# Reading an Interface, One Mutation at a Time

The target is a glutamine amidotransferase-related protein from Pseudomonadota, and the sequence shown may be only one of its domains. Enzymes of the glutamine amidotransferase family take nitrogen from glutamine for use in other reactions. The binder is a 70-residue minibinder, with three helices joined by loops.

Target sequence: MGAQLIATALGAEVYKGHVKEIGWSRLVLNNQGLASPLRHLENVHVLHWHGDTFDIPESAKRLAGSMYYPNQAFSVGLNILALQFHAEVDPHTFERWLIGHTAELNQAQVDILTLRQENTYYGKPLQEKANLLL

Starting binder: QRRFSARELAEMRQVEREYVNAFRRKGTMSPAEIRQAGRDLRKLLREAETPEQLRTTLSAARDFIRRLNQ

Co-folded model of the target and the binder:
């Protein structure tokens, strides 16, 4: 379940960030993130696609950030893992996403060809490591 | 509580300055937003509990700065 929805359900604020984060990048895991299932994502690029961010709920543990936003993942107990980024992206779904969001990408000045090329390099390693989160 | 060496602190400060300057050159953020971005990076860097964790975060920040400058 996405981090914004879970954060809202737990009484935390979701709000518009000042930068749209769209693209492939590595997470920055803190010590709790390295001790969690997210450790499997330490050395891969994940796909970001968001313009909002959120506060970490009081009952949660922050696990990861990105270079744009420190709040990218949190856990609540042993049963909930909330992710802002996309941990699994298959090639067919990714291409439909690019085509369906061309106007958004152009307005954000995100190079669609670069995203497509990076997916060929980063998509498979992410998919393989994300299967270990299950 | 992690203690950073003088060399590590100097490196962390240098990368934070480069990060802030990269956003300033882009001109898409207010001064207050840029200051917050700098604080956010400092938080991520200070969470490193080993030299290897710090090296990893610094590497990610440098890659990000490089891409932002393109």
């Amino acid at each position: 379940m996405g981090a914004q929805l879970i954060a809202t359900a737990l009484g935390a604020e979701v709000y518009k960030g000042h930068v749209k984060e769209i693209g492939w990048s590595r997470l920055v895991l803190n010590n709790q993130g390295l001790a969690s299932p997210l450790r499997h994502l330490e050395n891969v690029h994940v796909l970001h696609w968001h313009g909002d961010t959120f506060d970490i709920p009081e009952s949660a543990k922050r696990l990861a950030g990105s270079m744009y936003y420190p709040n990218q993942a949190f856990s609540v107990g042993l049963n909930i893992l909330a992710l802002q980024f996309h941990a699994e992206v298959d090639p067919h779904t990714f291409e439909r996403w690019l085509i369906g969001h061309t106007a958004e990408l152009n307005q954000a000045q995100v190079d669609i060809l670069t995203l497509r090329q990076e997916n060929t390099y980063y998509g498979k390693p992410l998919q393989e490591k994300a299967n270990l989160l299950l | 509580q992690r203690r950073f060496s003088a060399r590590e602190l100097a490196e962390m400060r240098q990368v934070e300055r480069e990060y802030v300057n990269a956003f300033r050159r882009k001109g898409t953020m207010s001064p207050a937003e840029i200051r917050q971005a700098g604080r956010d990076l400092r938080k991520l860097l200070r969470e490193a509990e080993t030299p290897e964790q710090l090296r990893t975060t610094l590497s990610a920040a440098r890659d990000f700065i490089r891409r932002l400058n393109q």

The site is mostly loop. One stretch runs from R26 to N30 and another from G65 to P70, with H18 and V19 close by. Charged residues sit around them: R26 and R62 are positive, E42 and E118 negative. M67, Y68 and P70 offer greasy or aromatic surface.

Every structure and every verdict here is computed: a model's estimate decides each outcome, and no assay has checked it.

Each round mutates the template, meaning the best design so far. A mutant that is predicted to do better becomes the next template; otherwise the template stays.

## 1. Round 1: E33Q

Q: Consider E33Q, on helix 2 of the binder. E33 only grazes the target's H18. Does the mutation raise, lower, or preserve predicted binding to the target?

A: Preserves it, by prediction, so the template stays. Q33 grazes H18 just as E33 did, while the binder's D63 gains a salt bridge with the target's R26. A side chain with so little contact probably has little to lose when its charge goes.

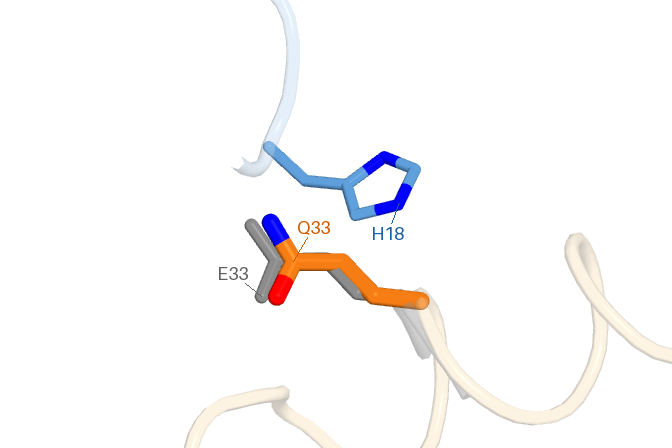
Close-up of E33Q near the target's H18, with the old side chain in gray, the new one in orange and the target in blue. Dashes in these pictures mark polar contacts in a single prediction; only those that persist from model to model count as bonds in the text.

## 2. Round 2: L44I

Q: L44, on helix 2, packs against the target's V28 and P70. Is L44I harmful or helpful to predicted binding?

A: Harmful, apparently, and by a wide margin; the template stays. The model no longer places the binder with confidence, so there are no new contacts to read. Isoleucine is as greasy as leucine and the same size, so the likely issue is its shape, branched closer to the backbone.

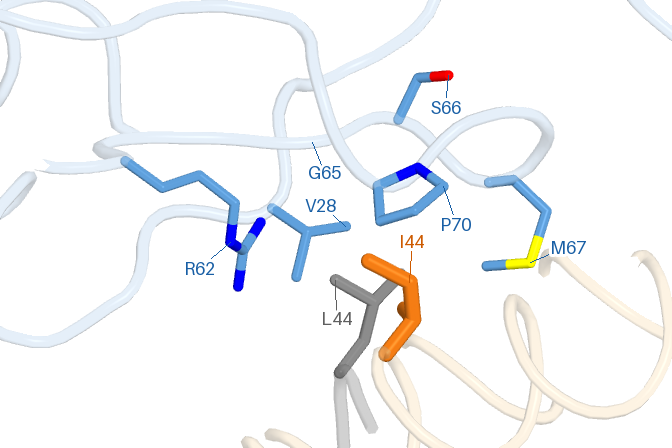
Close-up of L44I with the target's V28, R62, G65, S66, M67 and P70.

## 3. Round 3: E16S

Q: E16, on helix 1, has no steady contact with the target. Answer with up, down, or flat: how does the E16S variant affect predicted binding?

A: Down, and far down. The template stays. The predicted placement becomes unreliable, and the contacts do not explain why, since E16 was not touching the target to begin with.

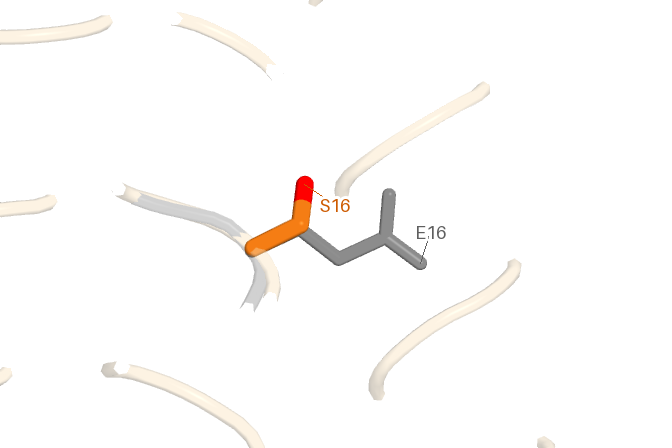
Close-up of E16S, the variant laid onto the earlier design's pose, with no target residue close enough to be drawn.

## 4. Round 4: L41M, L44H, E47N, F64L

Q: Four mutations arrive together. On helix 2, L41 packs on the target's M67, L44 on V28 and P70, and E47 on N30 while forming a salt bridge with R62. On helix 3, F64 packs on M67 and Y68. Would L41M, L44H, E47N and F64L tighten or loosen the predicted grip on the target?

A: Loosen it, severely, and the template stays. No trustworthy placement comes back. E47N removes the charge that pairs with R62, and L44H puts a polar ring where a greasy side chain sat. Either could contribute, but the round cannot separate the four.

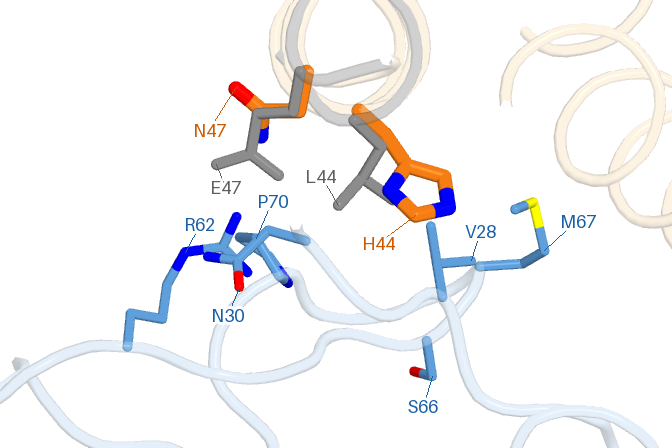
Close-up of L44H and E47N, the variant laid onto the earlier design's pose, with the target's V28, N30, R62, S66, M67 and P70.

## 5. Round 5: L68F

Q: L68, near the end of helix 3, has only a slight contact with the target's Y68. I'd be much obliged if you could tell me whether L68F improves the predicted affinity of this binder for the target.

A: Yes, predicted affinity improves, and L68F joins the template. F68 now packs properly on the target's Y68. A larger, aromatic side chain probably suits an aromatic neighbor.

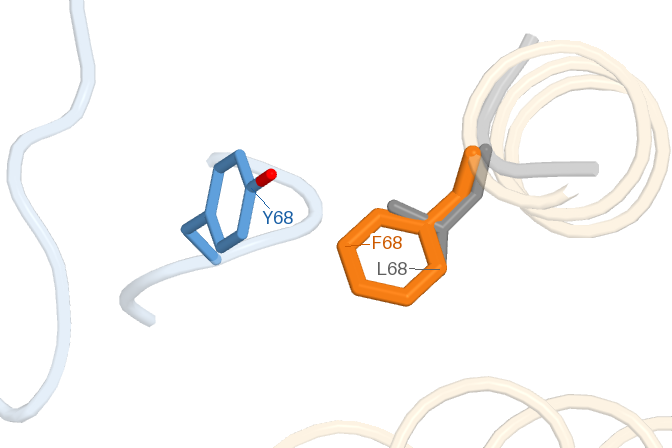
Close-up of L68F with the target's Y68.

## 6. Round 6: L44F, F64D

Q: L44 packs on the target's V28 and P70; F64 packs on M67 and Y68. Describe the predicted binding consequence of the L44F, F64D variant.

A: Decline. The template stays. F44 actually spreads over more of the target, reaching V28, G65, S66, M67 and P70, while D64 keeps M67 but loses Y68. The binder's Y19 also gives up its hydrogen bond to the backbone of M67. A charged residue is a poor match for greasy M67, which may weigh against F64D, though the two mutations are not separated.

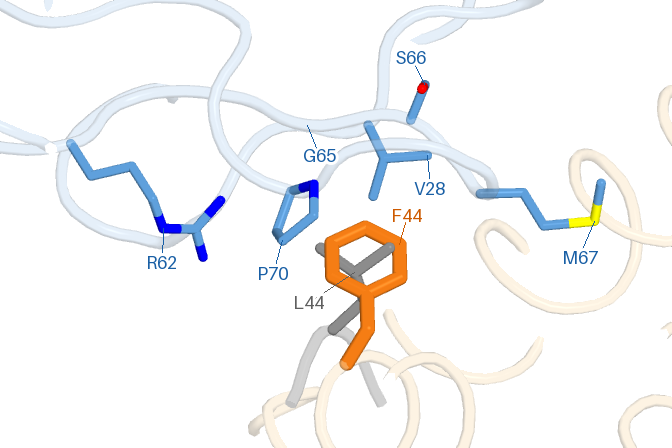
Close-up of L44F with the target's V28, R62, G65, S66, M67 and P70.

## 7. Round 7: F68V

Q: Consider F68V. In the current template, F68 packs on the target's Y68. Does the mutation raise, lower, or preserve predicted binding?

A: Lowers it, by a large predicted step, so F68 stays in the template. V68 scarcely meets Y68, and the binder's E47 stops packing on N30. Valine is smaller and has no ring, which likely costs it the aromatic neighbor.

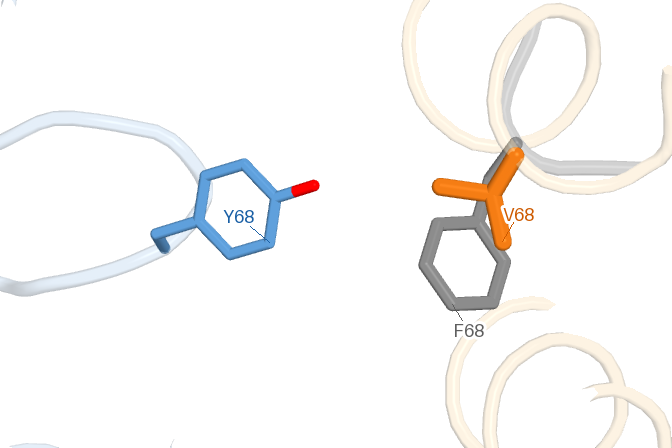
Close-up of F68V with the target's Y68.

## 8. Round 8: D40E

Q: D40, on helix 2, packs on the target's P70. Is D40E harmful or helpful to predicted binding?

A: Harmful, apparently, and strongly so; the template keeps D40. The model loses a confident placement. The charge is unchanged and only the length grows, so the extra reach is the likely suspect.

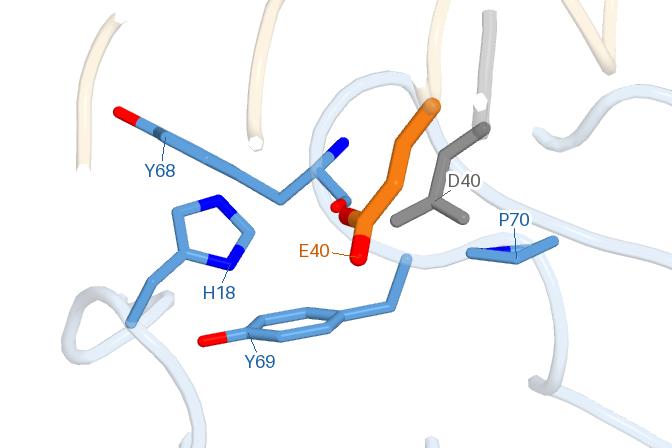
Close-up of D40E with the target's H18, Y68, Y69 and P70.

## 9. Round 9: L41W

Q: L41, on helix 2, packs on the target's M67. Answer with up, down, or flat: how does the L41W variant affect predicted binding?

A: Down, by a lot, and L41 stays. W41 still packs on M67, and the binder's Y19, K43 and S59 even pick up contacts, but E49 no longer packs on N31. Tryptophan is much bulkier than leucine, so it may push its surroundings out of place.

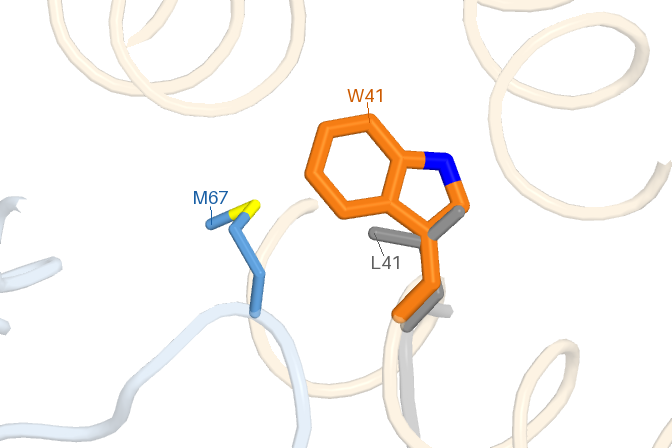
Close-up of L41W with the target's M67.

## 10. Round 10: Y19F

Q: Y19, on helix 1, makes a hydrogen bond to the backbone of the target's M67. Would Y19F tighten or loosen the predicted grip?

A: Loosen it, heavily. Y19 stays in the template. F19 packs on M67 but makes no hydrogen bond, and the binder's K43, E47 and F68 lose their packing on R62, N30 and Y68. The mutation removes only a hydroxyl, so the lost hydrogen bond is the likely root.

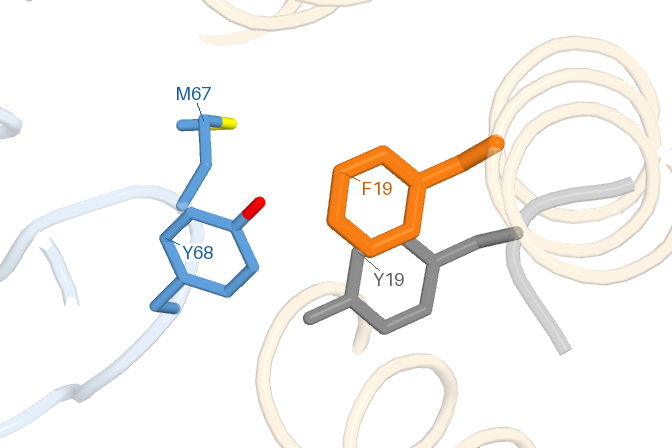
Close-up of Y19F with the target's M67 and Y68.

## 11. Round 11: K43F

Q: K43, on helix 2, packs against the target's R62, with two positive charges close together. I'd be much obliged if you could tell me whether K43F improves the predicted affinity of this binder.

A: Yes, predicted affinity improves, and F43 enters the template. It packs on both R62 and P70. The binder's E47 gains a hydrogen bond to N30, and S59 and A60 now meet R26, though F68 loosens from Y68. Removing the clash of like charges is probably part of the gain.

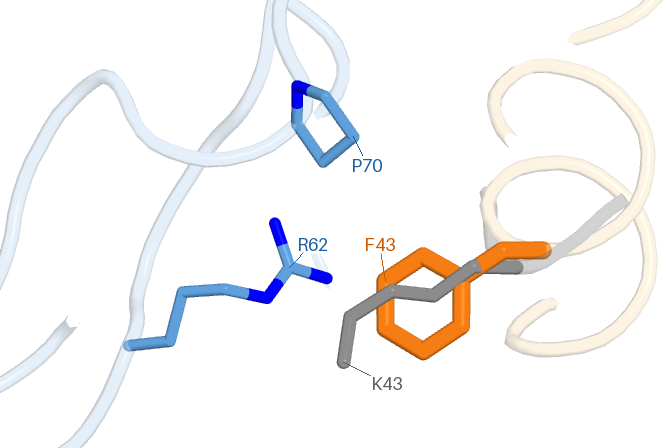
Close-up of K43F with the target's R62 and P70.

## 12. Round 12: L44A, E47P

Q: L44 packs on the target's V28 and P70. E47 packs on N30, with a hydrogen bond there and a salt bridge to R62. Describe the predicted binding consequence of the L44A, E47P variant.

A: Decline, and a large one; the template stays. No reliable placement is predicted. Alanine is too small to fill leucine's space, and proline tends to break a helix as well as lacking the charge for R62. Which matters more cannot be told here.

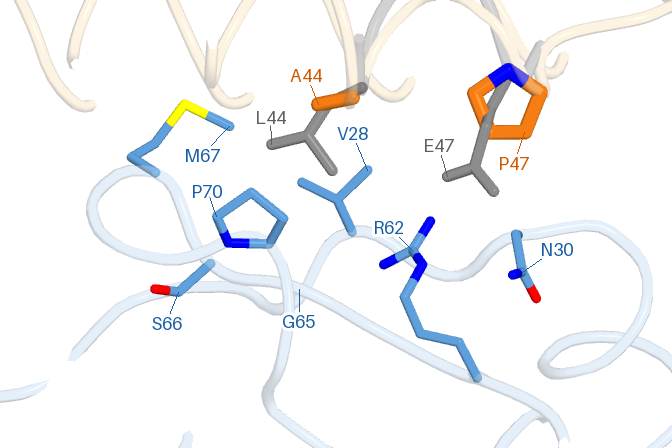
Close-up of L44A and E47P, the variant laid onto the earlier design's pose, with the target's V28, N30, R62, G65, S66, M67 and P70.

## 13. Round 13: E33Q

Q: Consider E33Q once more, now on a template that carries F43 and F68. Here E33 packs on the target's H18. Does the mutation raise, lower, or preserve predicted binding?

A: Preserves it, as far as the model can tell, and the template keeps E33. Q33 packs on H18 as before, and the binder's D63 gains a hydrogen bond to H45. The negative charge seems to do little for binding at this spot.

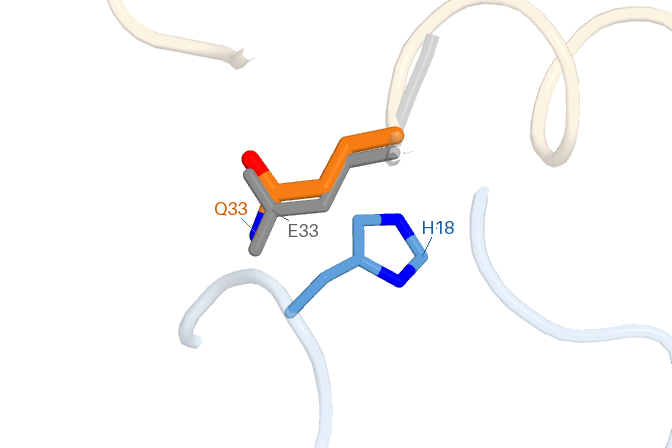
Close-up of E33Q with the target's H18.

## 14. Round 14: E33Q, D40T

Q: E33 packs on the target's H18, and D40 on P70. Is the pair E33Q, D40T harmful or helpful to predicted binding?

A: Helpful, apparently, and both mutations enter the template. Q33 now makes a hydrogen bond to the backbone of H18 and packs on V19. T40 makes one to the backbone of Y68 and packs on Y68, Y69 and P70. E33Q alone is flat in two rounds, so the gain probably needs D40T, alone or in partnership. Threonine is small and uncharged yet can still hydrogen-bond.

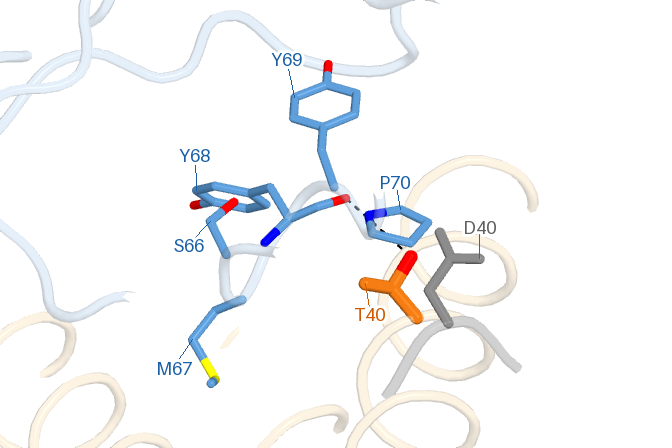
Close-up of D40T with the target's S66, M67, Y68, Y69 and P70.

## 15. Round 15: Y19D, K26N, Q33Y, F43W

Q: Y19 packs on the target's M67 and hydrogen-bonds to its backbone; K26 has no steady contact; Q33 hydrogen-bonds to the backbone of H18 and packs on V19; F43 packs on R62 and P70. Answer with up, down, or flat: how does the Y19D, K26N, Q33Y, F43W variant affect predicted binding?

A: Down, steeply, and the template stays. D19 loses the target altogether and N26 still has no contact. Y33 moves to V19, K20 and Y68, while W43 keeps R62 and P70. The binder's E47 lets go of N30. Losing Y19's contacts is a likely contributor, but the four changes are not separated.

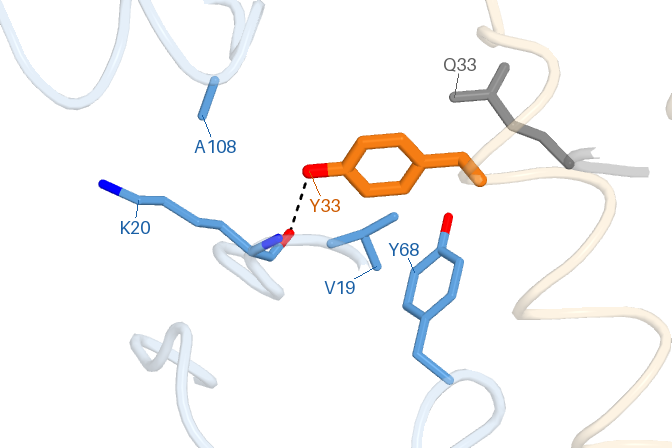
Close-up of Q33Y, the old binder laid onto the new pose, with the target's V19, K20, Y68 and A108.

## 16. Round 16: T28I, F43L, E47G, R67D

Q: T28, in a loop, grazes the target's Q109. F43 packs on R62 and P70. E47 holds N30 and R62. R67, on helix 3, hydrogen-bonds to the backbone of W24, pairs with E118 and packs on Y122. Would T28I, F43L, E47G and R67D tighten or loosen the predicted grip?

A: Loosen it, drastically; the template stays. The binder settles in a different pose, where L43 packs on L113, G47 hardly meets L113 and R116, D67 pairs with R96, and I28 has no steady contact. R67D reverses a charge that had faced E118, and E47G deletes the one facing R62, so lost charge pairing may be involved, with no single mutation to blame.

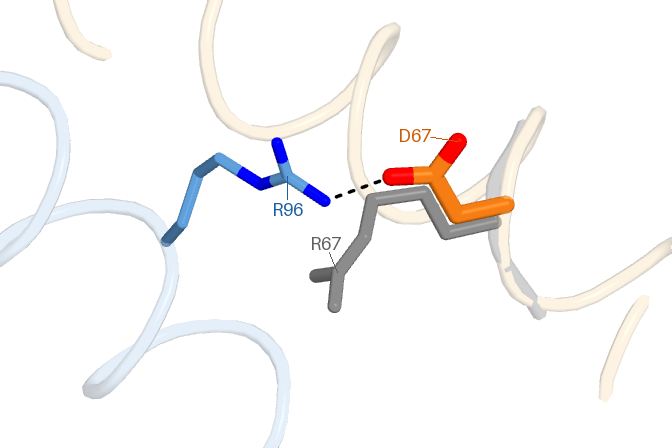
Close-up of R67D, the old binder laid onto the new pose, with the target's R96.

## 17. Round 17: Q36Y, L44Y, S59N, A60V

Q: Q36 packs on the target's H18, L44 on V28 and M67, and A60 on R26, where S59 also hydrogen-bonds. I'd be much obliged if you could tell me whether Q36Y, L44Y, S59N and A60V together improve predicted affinity.

A: No, predicted affinity drops, and far. The template stays. Y36 packs on H18 and P70, V60 still packs on R26, and Y44 packs on V28, G65 and P70 with hydrogen bonds to the backbone of A64, G65 and P70. But N59 loses R26, and E47 loses both N30 and R62. The bulk of Y44 may disturb nearby E47, though the mutations came as a set.

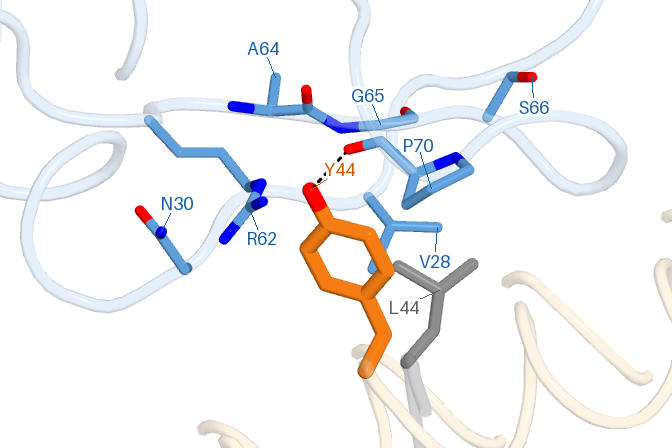
Close-up of L44Y with the target's V28, N30, R62, A64, G65, S66 and P70.

## 18. Round 18: F23L, Q36R, T56K, F68L

Q: F23 packs on the target's Y68, Q36 on H18, and T56 on E42, while F68 now only grazes Y68. Describe the predicted binding consequence of the F23L, Q36R, T56K, F68L variant.

A: Improvement. All four mutations enter the template. L23 still packs on Y68, R36 on H18, and L68 grazes Y68 as F68 did. K56 adds a salt bridge with E42. That pairing of opposite charges is the clearest new contact, but the gain belongs to the set.

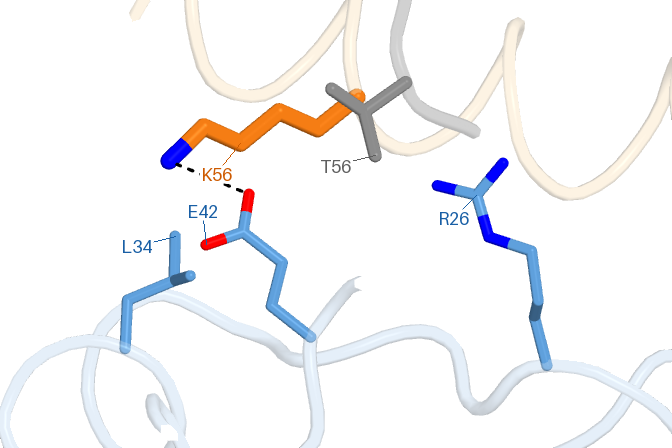
Close-up of T56K with the target's R26, L34 and E42.

## 19. Round 19: Y19P, T40M, A61L, F64K

Q: Consider Y19P, T40M, A61L and F64K. Y19 packs on the target's M67 and hydrogen-bonds to its backbone; T40 packs on Y68, Y69 and P70; A61 on M67; F64 on S25, M67 and Y68. Do they raise, lower, or preserve predicted binding?

A: Lowers it, very markedly, and the template stands. No dependable placement is predicted. Proline in a helix, with Y19's hydroxyl gone too, is a plausible cause, but the other three could each share in it.

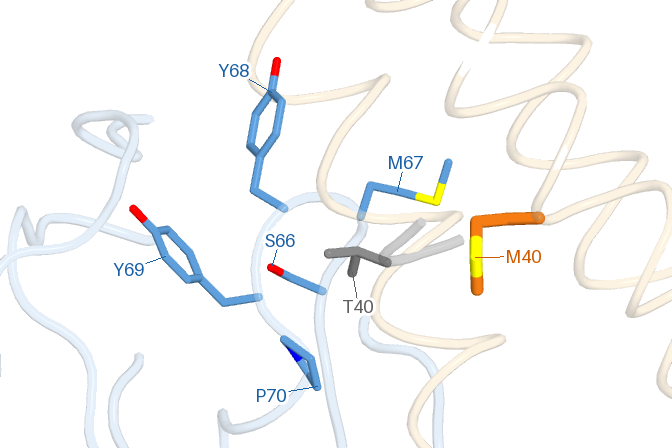
Close-up of T40M, the variant laid onto the earlier design's pose, with the target's S66, M67, Y68, Y69 and P70.

## The best design

The template left standing is the one from round 18, predicted to be far better than the start. It differs from the start by F23L, E33Q, Q36R, D40T, K43F and T56K; position 68 is back to leucine.

Final binder: QRRFSARELAEMRQVEREYVNALRRKGTMSPAQIRRAGRTLRFLLREAETPEQLRKTLSAARDFIRRLNQ

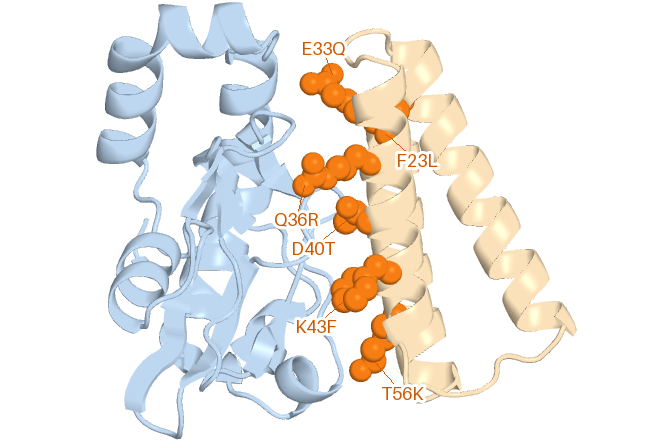
The whole final complex, with the target in pale blue, the binder in pale orange and the side chains that differ from the start as orange spheres.

## What this target wants from a binder

The predictions favor a greasy core facing the loop from G65 to P70, and V28 beside it. L41 and L44 belong there. L41W and L44I each fail alone, and every other change tried at these positions fails in company, so leucine looks hard to replace. F64 also seems worth keeping, though it was only ever changed alongside other residues.

Y19 needs both its ring and its hydroxyl: Y19F alone is enough to lose most of the predicted benefit. Position 40 favors a small side chain that can hydrogen-bond, such as threonine, and the longer D40E does badly.

Charge should answer charge. Next to the target's R62, phenylalanine at 43 is preferred over lysine, and E47 supplies the negative partner. K56 facing E42 and R67 facing E118 follow the same logic, with less certainty, because each was tested only in a group.

Some positions are more forgiving or less clear. Glutamine and glutamate are equivalent at 33 when swapped alone. At 68, phenylalanine helps early, yet leucine sits in the best design, so the preference depends on the surroundings. And E16S is a caution: a residue with no steady contact can still matter, for reasons the interface does not show.